Client: The target is a lipid/polyisoprenoid-binding YceI-like domain-containing protein from Betaproteobacteria.

Target sequence: MKRTSLLLAAALLAAAPAFAASQKIDTSKSFIRFVSKQMNVPVEGKFKKFEGNVDFDPKKPEAAKAEFEVELGSIDMGSPEGETEAVRPLWFNTAQFPKAKFVAATVKAAGPNKYEAAGALTIKGISQNITTSFTLNDASGTRTVEGTFTLKRLQFKIGEKQWADTETVADDVLVKYRFVLPL

Starting minibinder: MSSKEERKKKLNEFLEKLFKELIEAHPEKAEEIKKLVEELMKMSDEEIKKNIFDVLVAILKFIHSKEDAEELFKKFREAQKKIEKLKKEEQ

Here is the predicted structure of the unmutated complex.
């Protein structure tokens, strides 16, 4: 009877922790895009490599947990010279700071299928609090999270020296995202 | 001359002036600067607009002071305003 008791104990331990875990986003159906105004011209770019882990119940948004990491060297703005510059020390400095990280601190309901998140965004070793609004759409066994936020690039020291001129490159950067999760 | 051709002519006049100034400032790099300007003169104003960050990065290879870079940026903004005015006059 000792063997039967061990099998039951092992099954109980394996079941409990696995169902409480966060879910990994489906990056193949997800995106992170940004809009930067350069000489007052909106230029859209994206990051091709990122990960996210999300534990989110729409009925208990205050209990949500989310972390995202972006490989800054995966920047794609259709501009090979610009992409090379974007990873250099005056910009992202990816040799020292290869990843951006967002960690959610609070999430609250803001209307039907609408939420607000606040958290710490770390880029170039500098952390700033951001607030973002997102919508939720559950369909076909998936959950789609879409939202935006604006950051100020100079608060992260992105584009220093001659590039700090905000009439040349705007301080505001619009970030647009879509994260797809399995249900 | 069409409106597009007028905008292109204004852009080329700006680029030619910039080319002369860059070579005068950096005569040891004259061949590199000539190649850059020749490539820029092949681009339409719409192509330059879509690729403005690349254009600025490429030109800044030849500018070593913050003050000279800021003056370049100002000249580009002024040229852009002229081209936008011509676009509005098409309508």
């Amino acid at each position: 009877m000792k063997r039967t008791s061990l099998l039951l104990a092992a099954a109980l331990l394996a079941a409990a922790p696995a169902f409480a875990a966060s879910q990994k986003i489906d990056t193949s159906k997800s995106f992170i895009r940004f809009v930067s105004k350069q000489m007052n011209v909106p230029v859209e770019g994206k990051f091709k490599k990122f990960e996210g882990n999300v534990d989110f119940d729409p009925k208990k948004p205050e209990a949500a947990k989310a972390e995202f990491e972006v490989e800054l060297g995966s920047i794609d703005m259709g501009s090979p010279e610009g992409e090379t510059e974007a990873v250099r020390p005056l910009w992202f400095n990816t040799a020292q700071f290869p990843k951006a990280k967002f960690v959610a601190a609070t999430v609250k309901a803001a209307g039907p299928n609408k939420y607000e998140a606040a958290g710490a965004l770390t880029i170039k070793g500098i952390s700033q609090n951001i607030t973002t609004s997102f919508t939720l759409n559950d369909a076909s066994g998936t959950r789609t999270v879409e939202g935006t936020f604006t950051l100020k690039r100079l608060q992260f020291k992105i584009g220093e020296k001659q590039w700090a001129d905000t009439e040349t490159v705007a301080d505001d950067v619009l970030v647009k995202y879509r994260f797809v999760l399995p249900l | 001359m069409s409106s597009k051709e007028e905008r292109k002519k204004k852009l080329n006049e700006f680029l030619e002036k910039l080319f002369k100034e860059l070579i005068e400032a950096h005569p040891e790099k004259a061949e590199e600067i000539k190649k850059l300007v020749e490539e820029l003169m092949k681009m339409s104003d719409e192509e330059i607009k879509k690729n403005i960050f690349d254009v600025l990065v490429a030109i800044l290879k030849f500018i070593h002071s913050k003050e000279d870079a800021e003056e370049l940026f100002k000249k580009f903004r002024e040229a852009q305003k002229k081209i936008e005015k011509l676009k509005k006059e098409e309508q």

Consultant: All structures here, and all judgments of stronger, weaker or unchanged binding, are computed rather than measured.

Client: Binder Ile52 touches target Gln38 and Met39, while binder Phe53 meets target Gln38, Gly82, Trp91 and Trp163. How would you describe the impact of I52T/F53V on binding?

Consultant: Strongly negative, most likely. No reliable complex emerges. Both replacements shrink hydrophobic side chains, which probably costs packing.

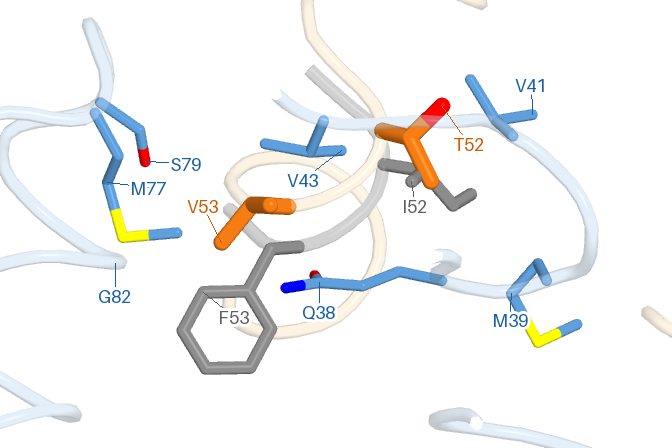
I52T/F53V near target Gln38, Met39 and Gly82, with old side chains gray, new ones orange and target residues blue. Only one of the repeated predictions is pictured each time, with dashes for its possible hydrogen bonds; the text follows the consensus of the predictions, so the two can differ.

Client: Binder Lys66 rests against target Gln162. Would F53V/K66G make the binder better?

Consultant: Probably not; it looks far worse, with no dependable placement. Valine lacks the ring's reach, and glycine may loosen helix 4.

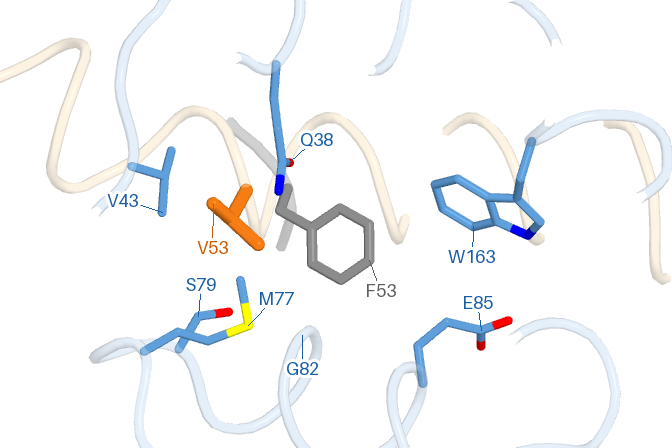
F53V near target Gln38, Gly82 and Trp163.

Client: In helix 4, Phe73 touches target Met39, Gln162, Trp163 and Thr168. Binder Arg77 forms salt bridges with target Asp165 and Glu167. What would you expect from F73Q/R77E?

Consultant: Expect much weaker binding, likely. The pose is uncertain, but lost hydrophobic packing could contribute.

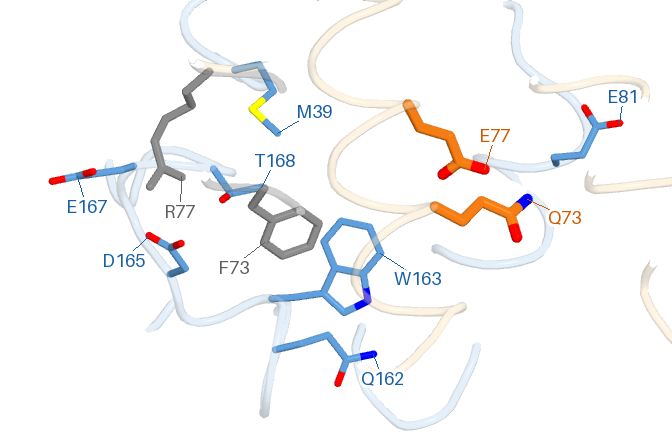
F73Q/R77E overlaid on the earlier pose, near target Met39, Asp165 and Glu167.

Client: Binder Lys61, unlike Phe73, has no lasting target contact. Is K61E/F73L an improvement or a regression?

Consultant: A large predicted regression. Without a trustworthy complex, the charge reversal and the lost ring both remain suspects.

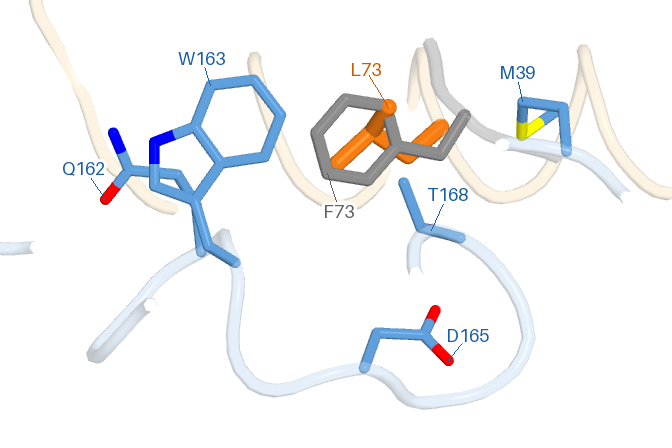
F73L near target Met39, Trp163 and Thr168.

Client: Besides its salt bridges, binder Arg77 hydrogen-bonds to target Thr168, and binder Gln80 to the backbone of target Met39. How would R77D/Q80M affect binding?

Consultant: Positively, most likely, making this the best design so far. Asp77 only grazes target Asn40, and Met80 has no steady partner. Binder Ile52, Phe53 and Leu56 gain target Val41, Ser79 and Thr168 respectively, while binder Phe73 loses target Gln162 and Trp163. The binder may settle differently, but the new residues' own contacts don't explain the gain.

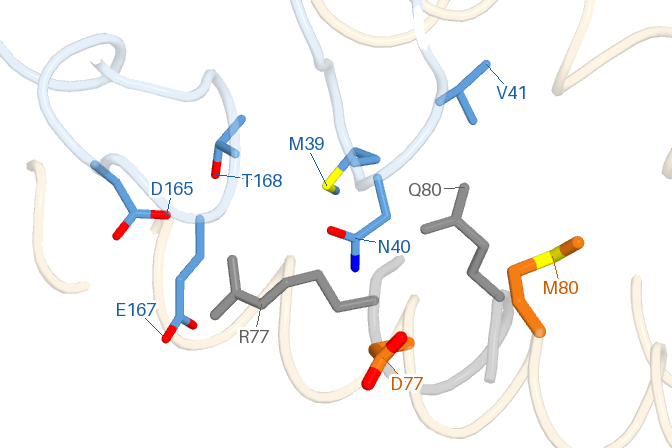
R77D/Q80M near target Met39, Asn40, Asp165 and Glu167.

Client: With R77D/Q80M carried forward, binder Val57 touches target Glu81, Glu85 and Trp163, and binder Lys66 now meets target Ala164 and Asp165. Would V57I/K66E help?

Consultant: Probably not; it looks far worse, with no settled pose. Isoleucine may crowd its neighbors, and glutamate may repel target Asp165.

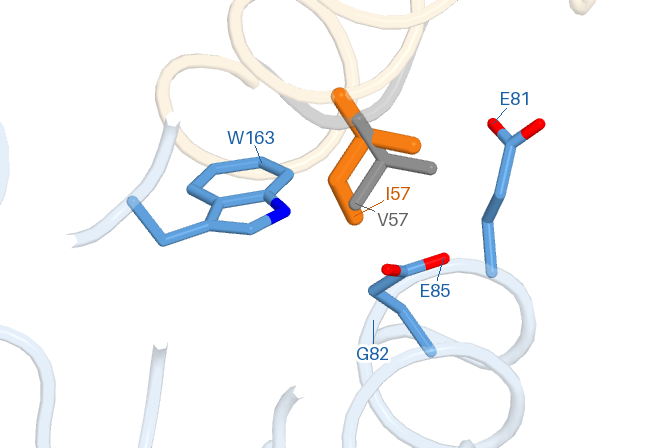
V57I near target Glu81, Glu85 and Trp163.

Client: Binder Phe73 now lies against target Met39, Glu167 and Thr168. What should I expect from K66E/F73L?

Consultant: Expect much weaker binding. The binder cannot be placed reliably; charge repulsion and altered packing are both plausible causes.

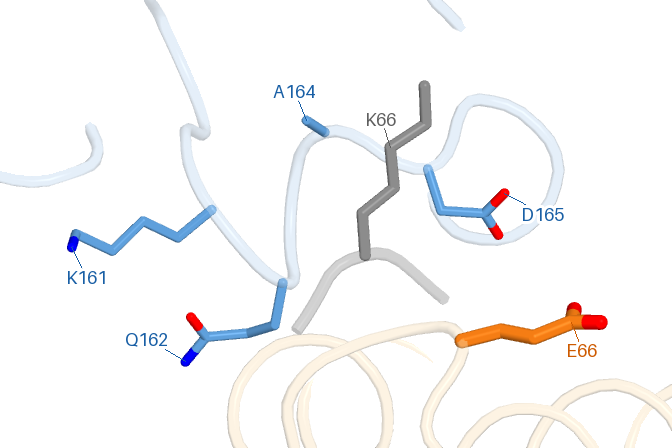
K66E overlaid on the earlier pose, near target Ala164 and Asp165.

Client: Binder Ala69 just brushes target Gln162, Asp165 and Thr168. Is A69L/F73V an improvement or a regression?

Consultant: A large regression is predicted, with no convincing complex. Leucine may need more room than position 69 offers, while valine may leave a gap at 73.

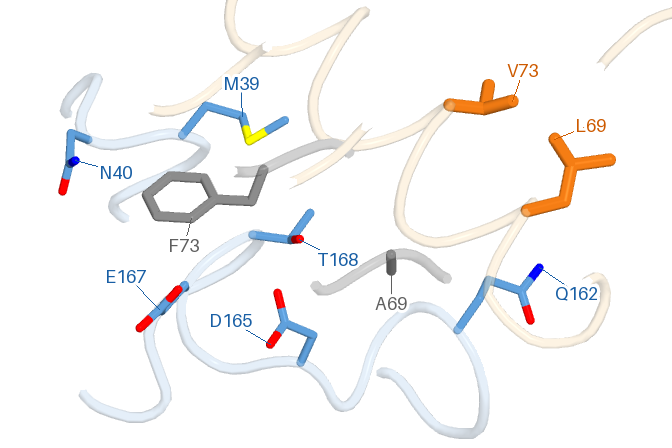
A69L/F73V overlaid on the earlier pose, near target Met39, Gln162 and Thr168.

Client: Binder Leu72 makes no consistent target contact. How would you describe the impact of A69H/L72V?

Consultant: Strongly negative, most likely. The arrangement is unresolved. Histidine may be too bulky, or valine, a poorer helix former, may unsettle helix 4.

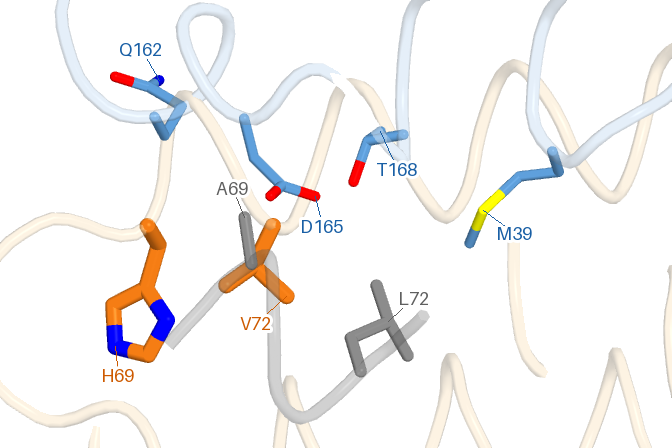
A69H/L72V overlaid on the earlier pose, near target Gln162, Asp165 and Thr168.

Client: Binder Phe53 sits among target Gln38, Met77, Ser79, Gly82, Trp91 and Trp163, and binder Phe76 touches target Met39. Would F53L/F76W make the binder better?

Consultant: Probably not; it looks worse. Trp76 keeps the methionine contact, but Leu53 misses both target tryptophans, and binder Asp54 loses its hydrogen bond to target Gly82's backbone. The phenyl ring seems better able to fill this pocket.

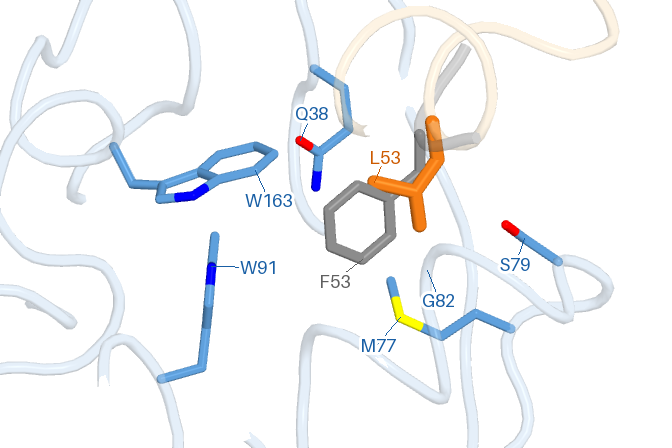
F53L near target Met77, Trp91 and Trp163.

Client: What would you expect from F53L/F73N, replacing both that ring and the one beside target Met39 and Thr168?

Consultant: Expect much weaker binding, likely. No credible pose appears, perhaps because two hydrophobic patches are weakened together.

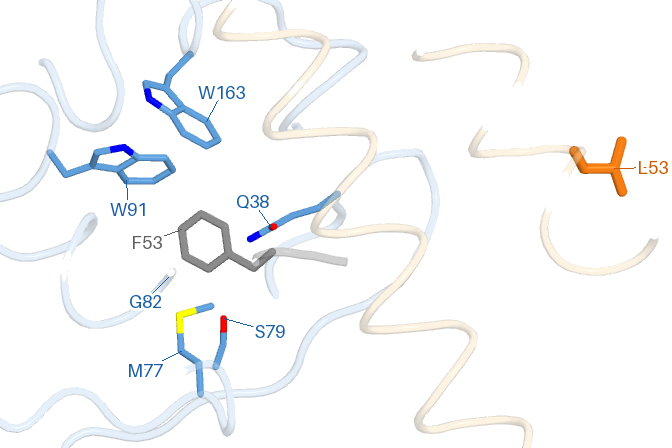
F53L overlaid on the earlier pose, near target Gln38, Trp91 and Trp163.

Client: Binder Leu56 contacts target Met39, Trp163 and Thr168, and binder Glu70 sits against the similarly charged target Asp165. Is L56V/E70D an improvement or a regression?

Consultant: A large predicted regression, with uncertain placement. Valine may fall short of leucine's partners, and aspartate retains the negative charge.

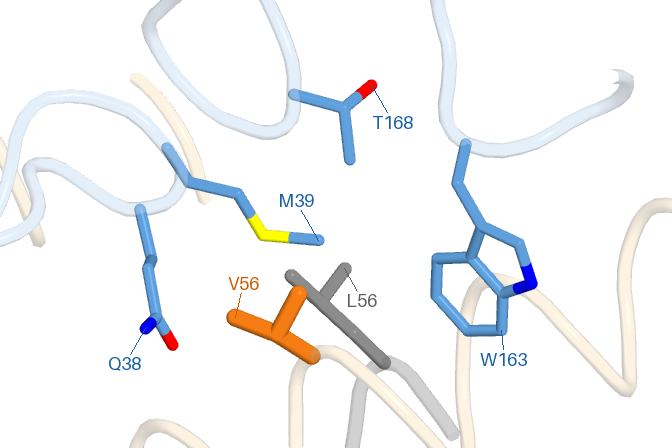
L56V near target Met39, Trp163 and Thr168.

Client: Binder Leu60, in helix 3, touches target Gln162 and Trp163, and its backbone hydrogen-bonds to that glutamine. How would L56I/L60N affect binding?

Consultant: Very negatively, most likely. There is no dependable complex, but both replacements could disturb the hydrophobic cover over target Trp163.

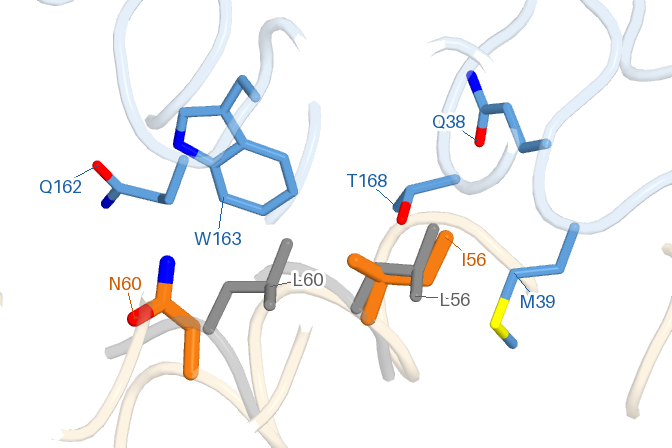
L56I/L60N near target Met39, Gln162 and Trp163.

Client: Binder Glu70 faces target Asp165, and binder Phe73 meets target Met39, Glu167 and Thr168. Would E70K/F73I make the binder better?

Consultant: Probably, yes, and by a wide margin; it becomes the best design so far. Lys70 rests against target Asp165, and Ile73 keeps target Met39 and Thr168, although binder Ile52 loses that methionine. Relief of charge repulsion is a plausible reason, and isoleucine may also fit well, but neither replacement is tested alone.

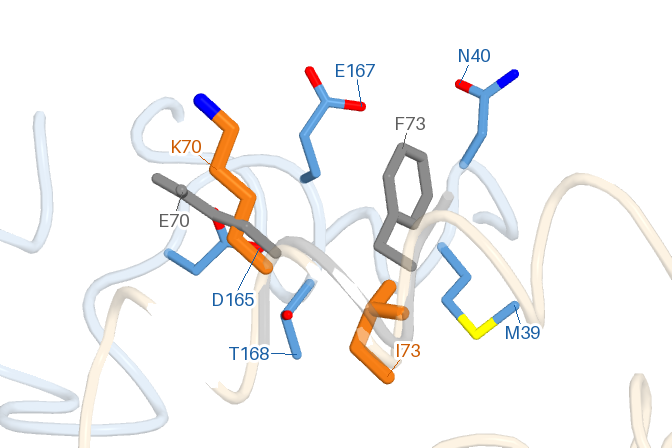
E70K/F73I near target Met39, Asp165 and Thr168.

Client: With E70K/F73I also carried forward, binder Lys66 still touches target Ala164 and Asp165. What would you expect from K66E/I73L?

Consultant: Expect weaker binding, likely. Leu73 keeps the same partners, but Glu66 shifts to target Lys161 and Gln162, and binder Leu60 loses its backbone hydrogen bond. Repulsion from target Asp165 may displace this end of the interface.

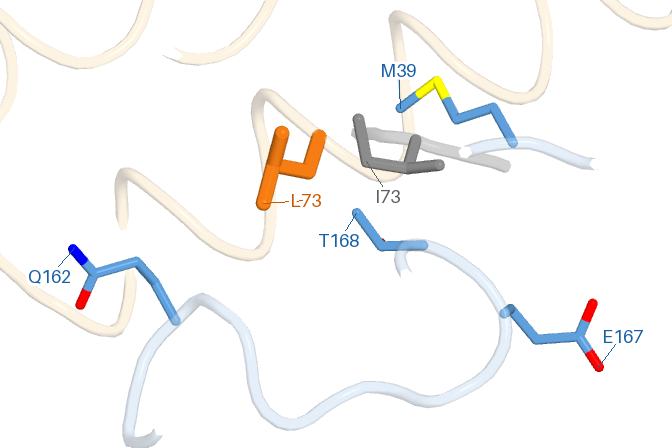
I73L near target Met39 and Thr168.

Client: Binder Ile52 contacts target Gln38 and Val41, while binder Asp77 now skims target Met39. Is I52L/D77F an improvement or a regression?

Consultant: A large predicted regression. Both new side chains press against target Met39, and Leu52 retains the old partners, though binder Phe53 loses target Ser79. These contacts don't explain so large a drop.

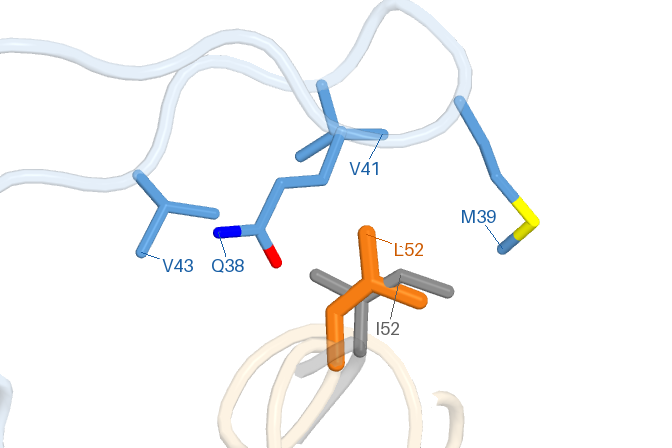
I52L near target Gln38, Met39 and Val41.

Client: Binder Ala69 now rests on target Gln162, and binder Ile73 on target Met39 and Thr168. How would you describe the impact of A69T/I73L?

Consultant: Strongly negative, most likely, with no clear pose. Threonine may crowd position 69 or weaken the helix, and leucine's shape may suit 73 less well.

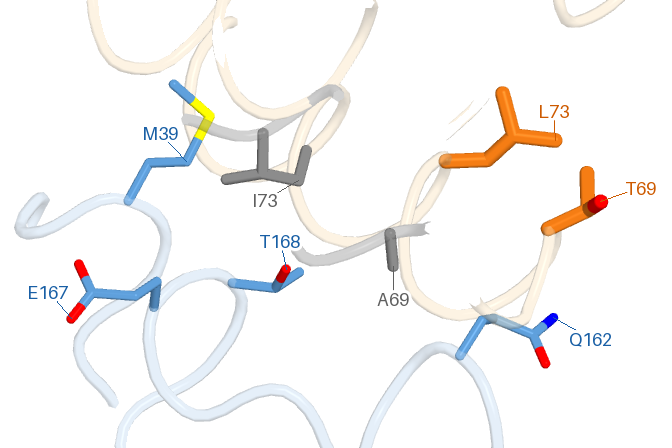
A69T/I73L overlaid on the earlier pose, near target Met39, Gln162 and Thr168.

Client: Binder Leu56 still meets target Met39, Trp163 and Thr168. In a binder loop, Ile63's backbone hydrogen-bonds to target Gln162. Would L56I/I63A help?

Consultant: Probably not; it looks far worse. Ile56 keeps those partners and adds target Gln38, but binder Ala63 and Leu60 both lack the backbone bonds to target Gln162. Either replacement might shift the end of helix 3 and the adjoining loop.

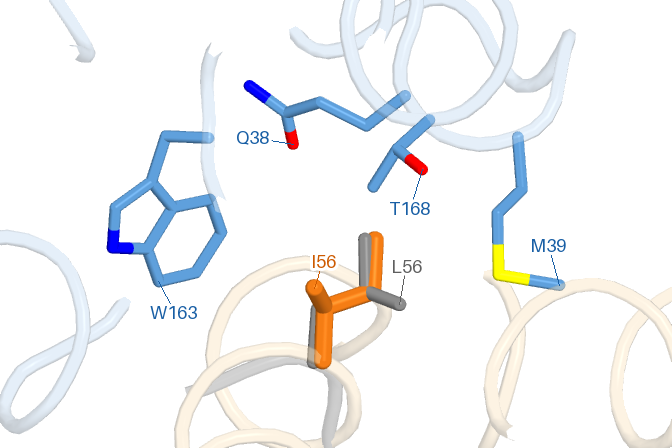
L56I near target Gln38, Met39, Trp163 and Thr168.

Client: Which design ranks best overall?

Consultant: The E70K/F73I/R77D/Q80M variant, predicted to bind far better than the start, with a confidently modelled interface.

Final sequence: MSSKEERKKKLNEFLEKLFKELIEAHPEKAEEIKKLVEELMKMSDEEIKKNIFDVLVAILKFIHSKEDAKELIKKFDEAMKKIEKLKKEEQ

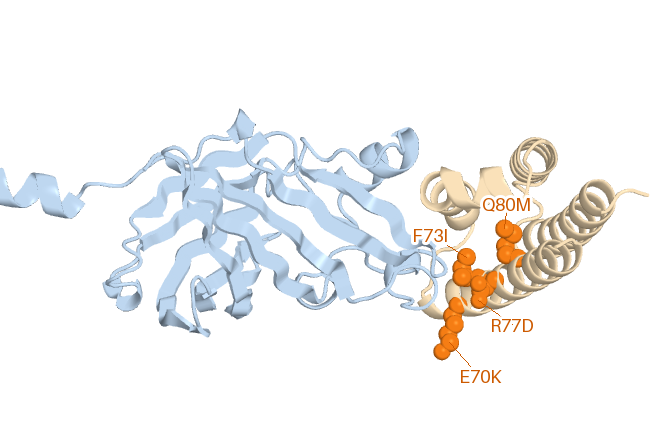
The final complex, with the target pale blue, the binder pale orange and side chains differing from the start as orange spheres.

Client: What does this target want from a binder?

Consultant: The predictions favor a largely hydrophobic face on helix 3. Binder Phe53 reaches target Trp91 and Trp163, binder Leu56, Val57 and Leu60 surround the latter tryptophan, and binder Ile52 meets target Gln38 and Val41. Hydrogen bonds flank this patch: from binder Asp54 to target Ser79 and the backbone of Glu81 and Gly82, and from the binder backbone at 60 and 63 to target Gln162.

On helix 4, they favor lysines at 66 and 70 beside target Asp165, a small alanine at 69, and hydrophobic Ile73 and Phe76 against target Met39. Binder Asp77 and Met80 are favored as a pair despite little contact, so the original salt bridges appear dispensable.

They disfavor variants that shrink binder Phe53, put beta-branched residues at 56, make 60 or 73 polar, enlarge 69 or place glutamate at 66. Even conservative swaps, such as leucine at 52 or 73, occur in poorer variants. Because all replacements come in pairs, each single-position preference remains an inference.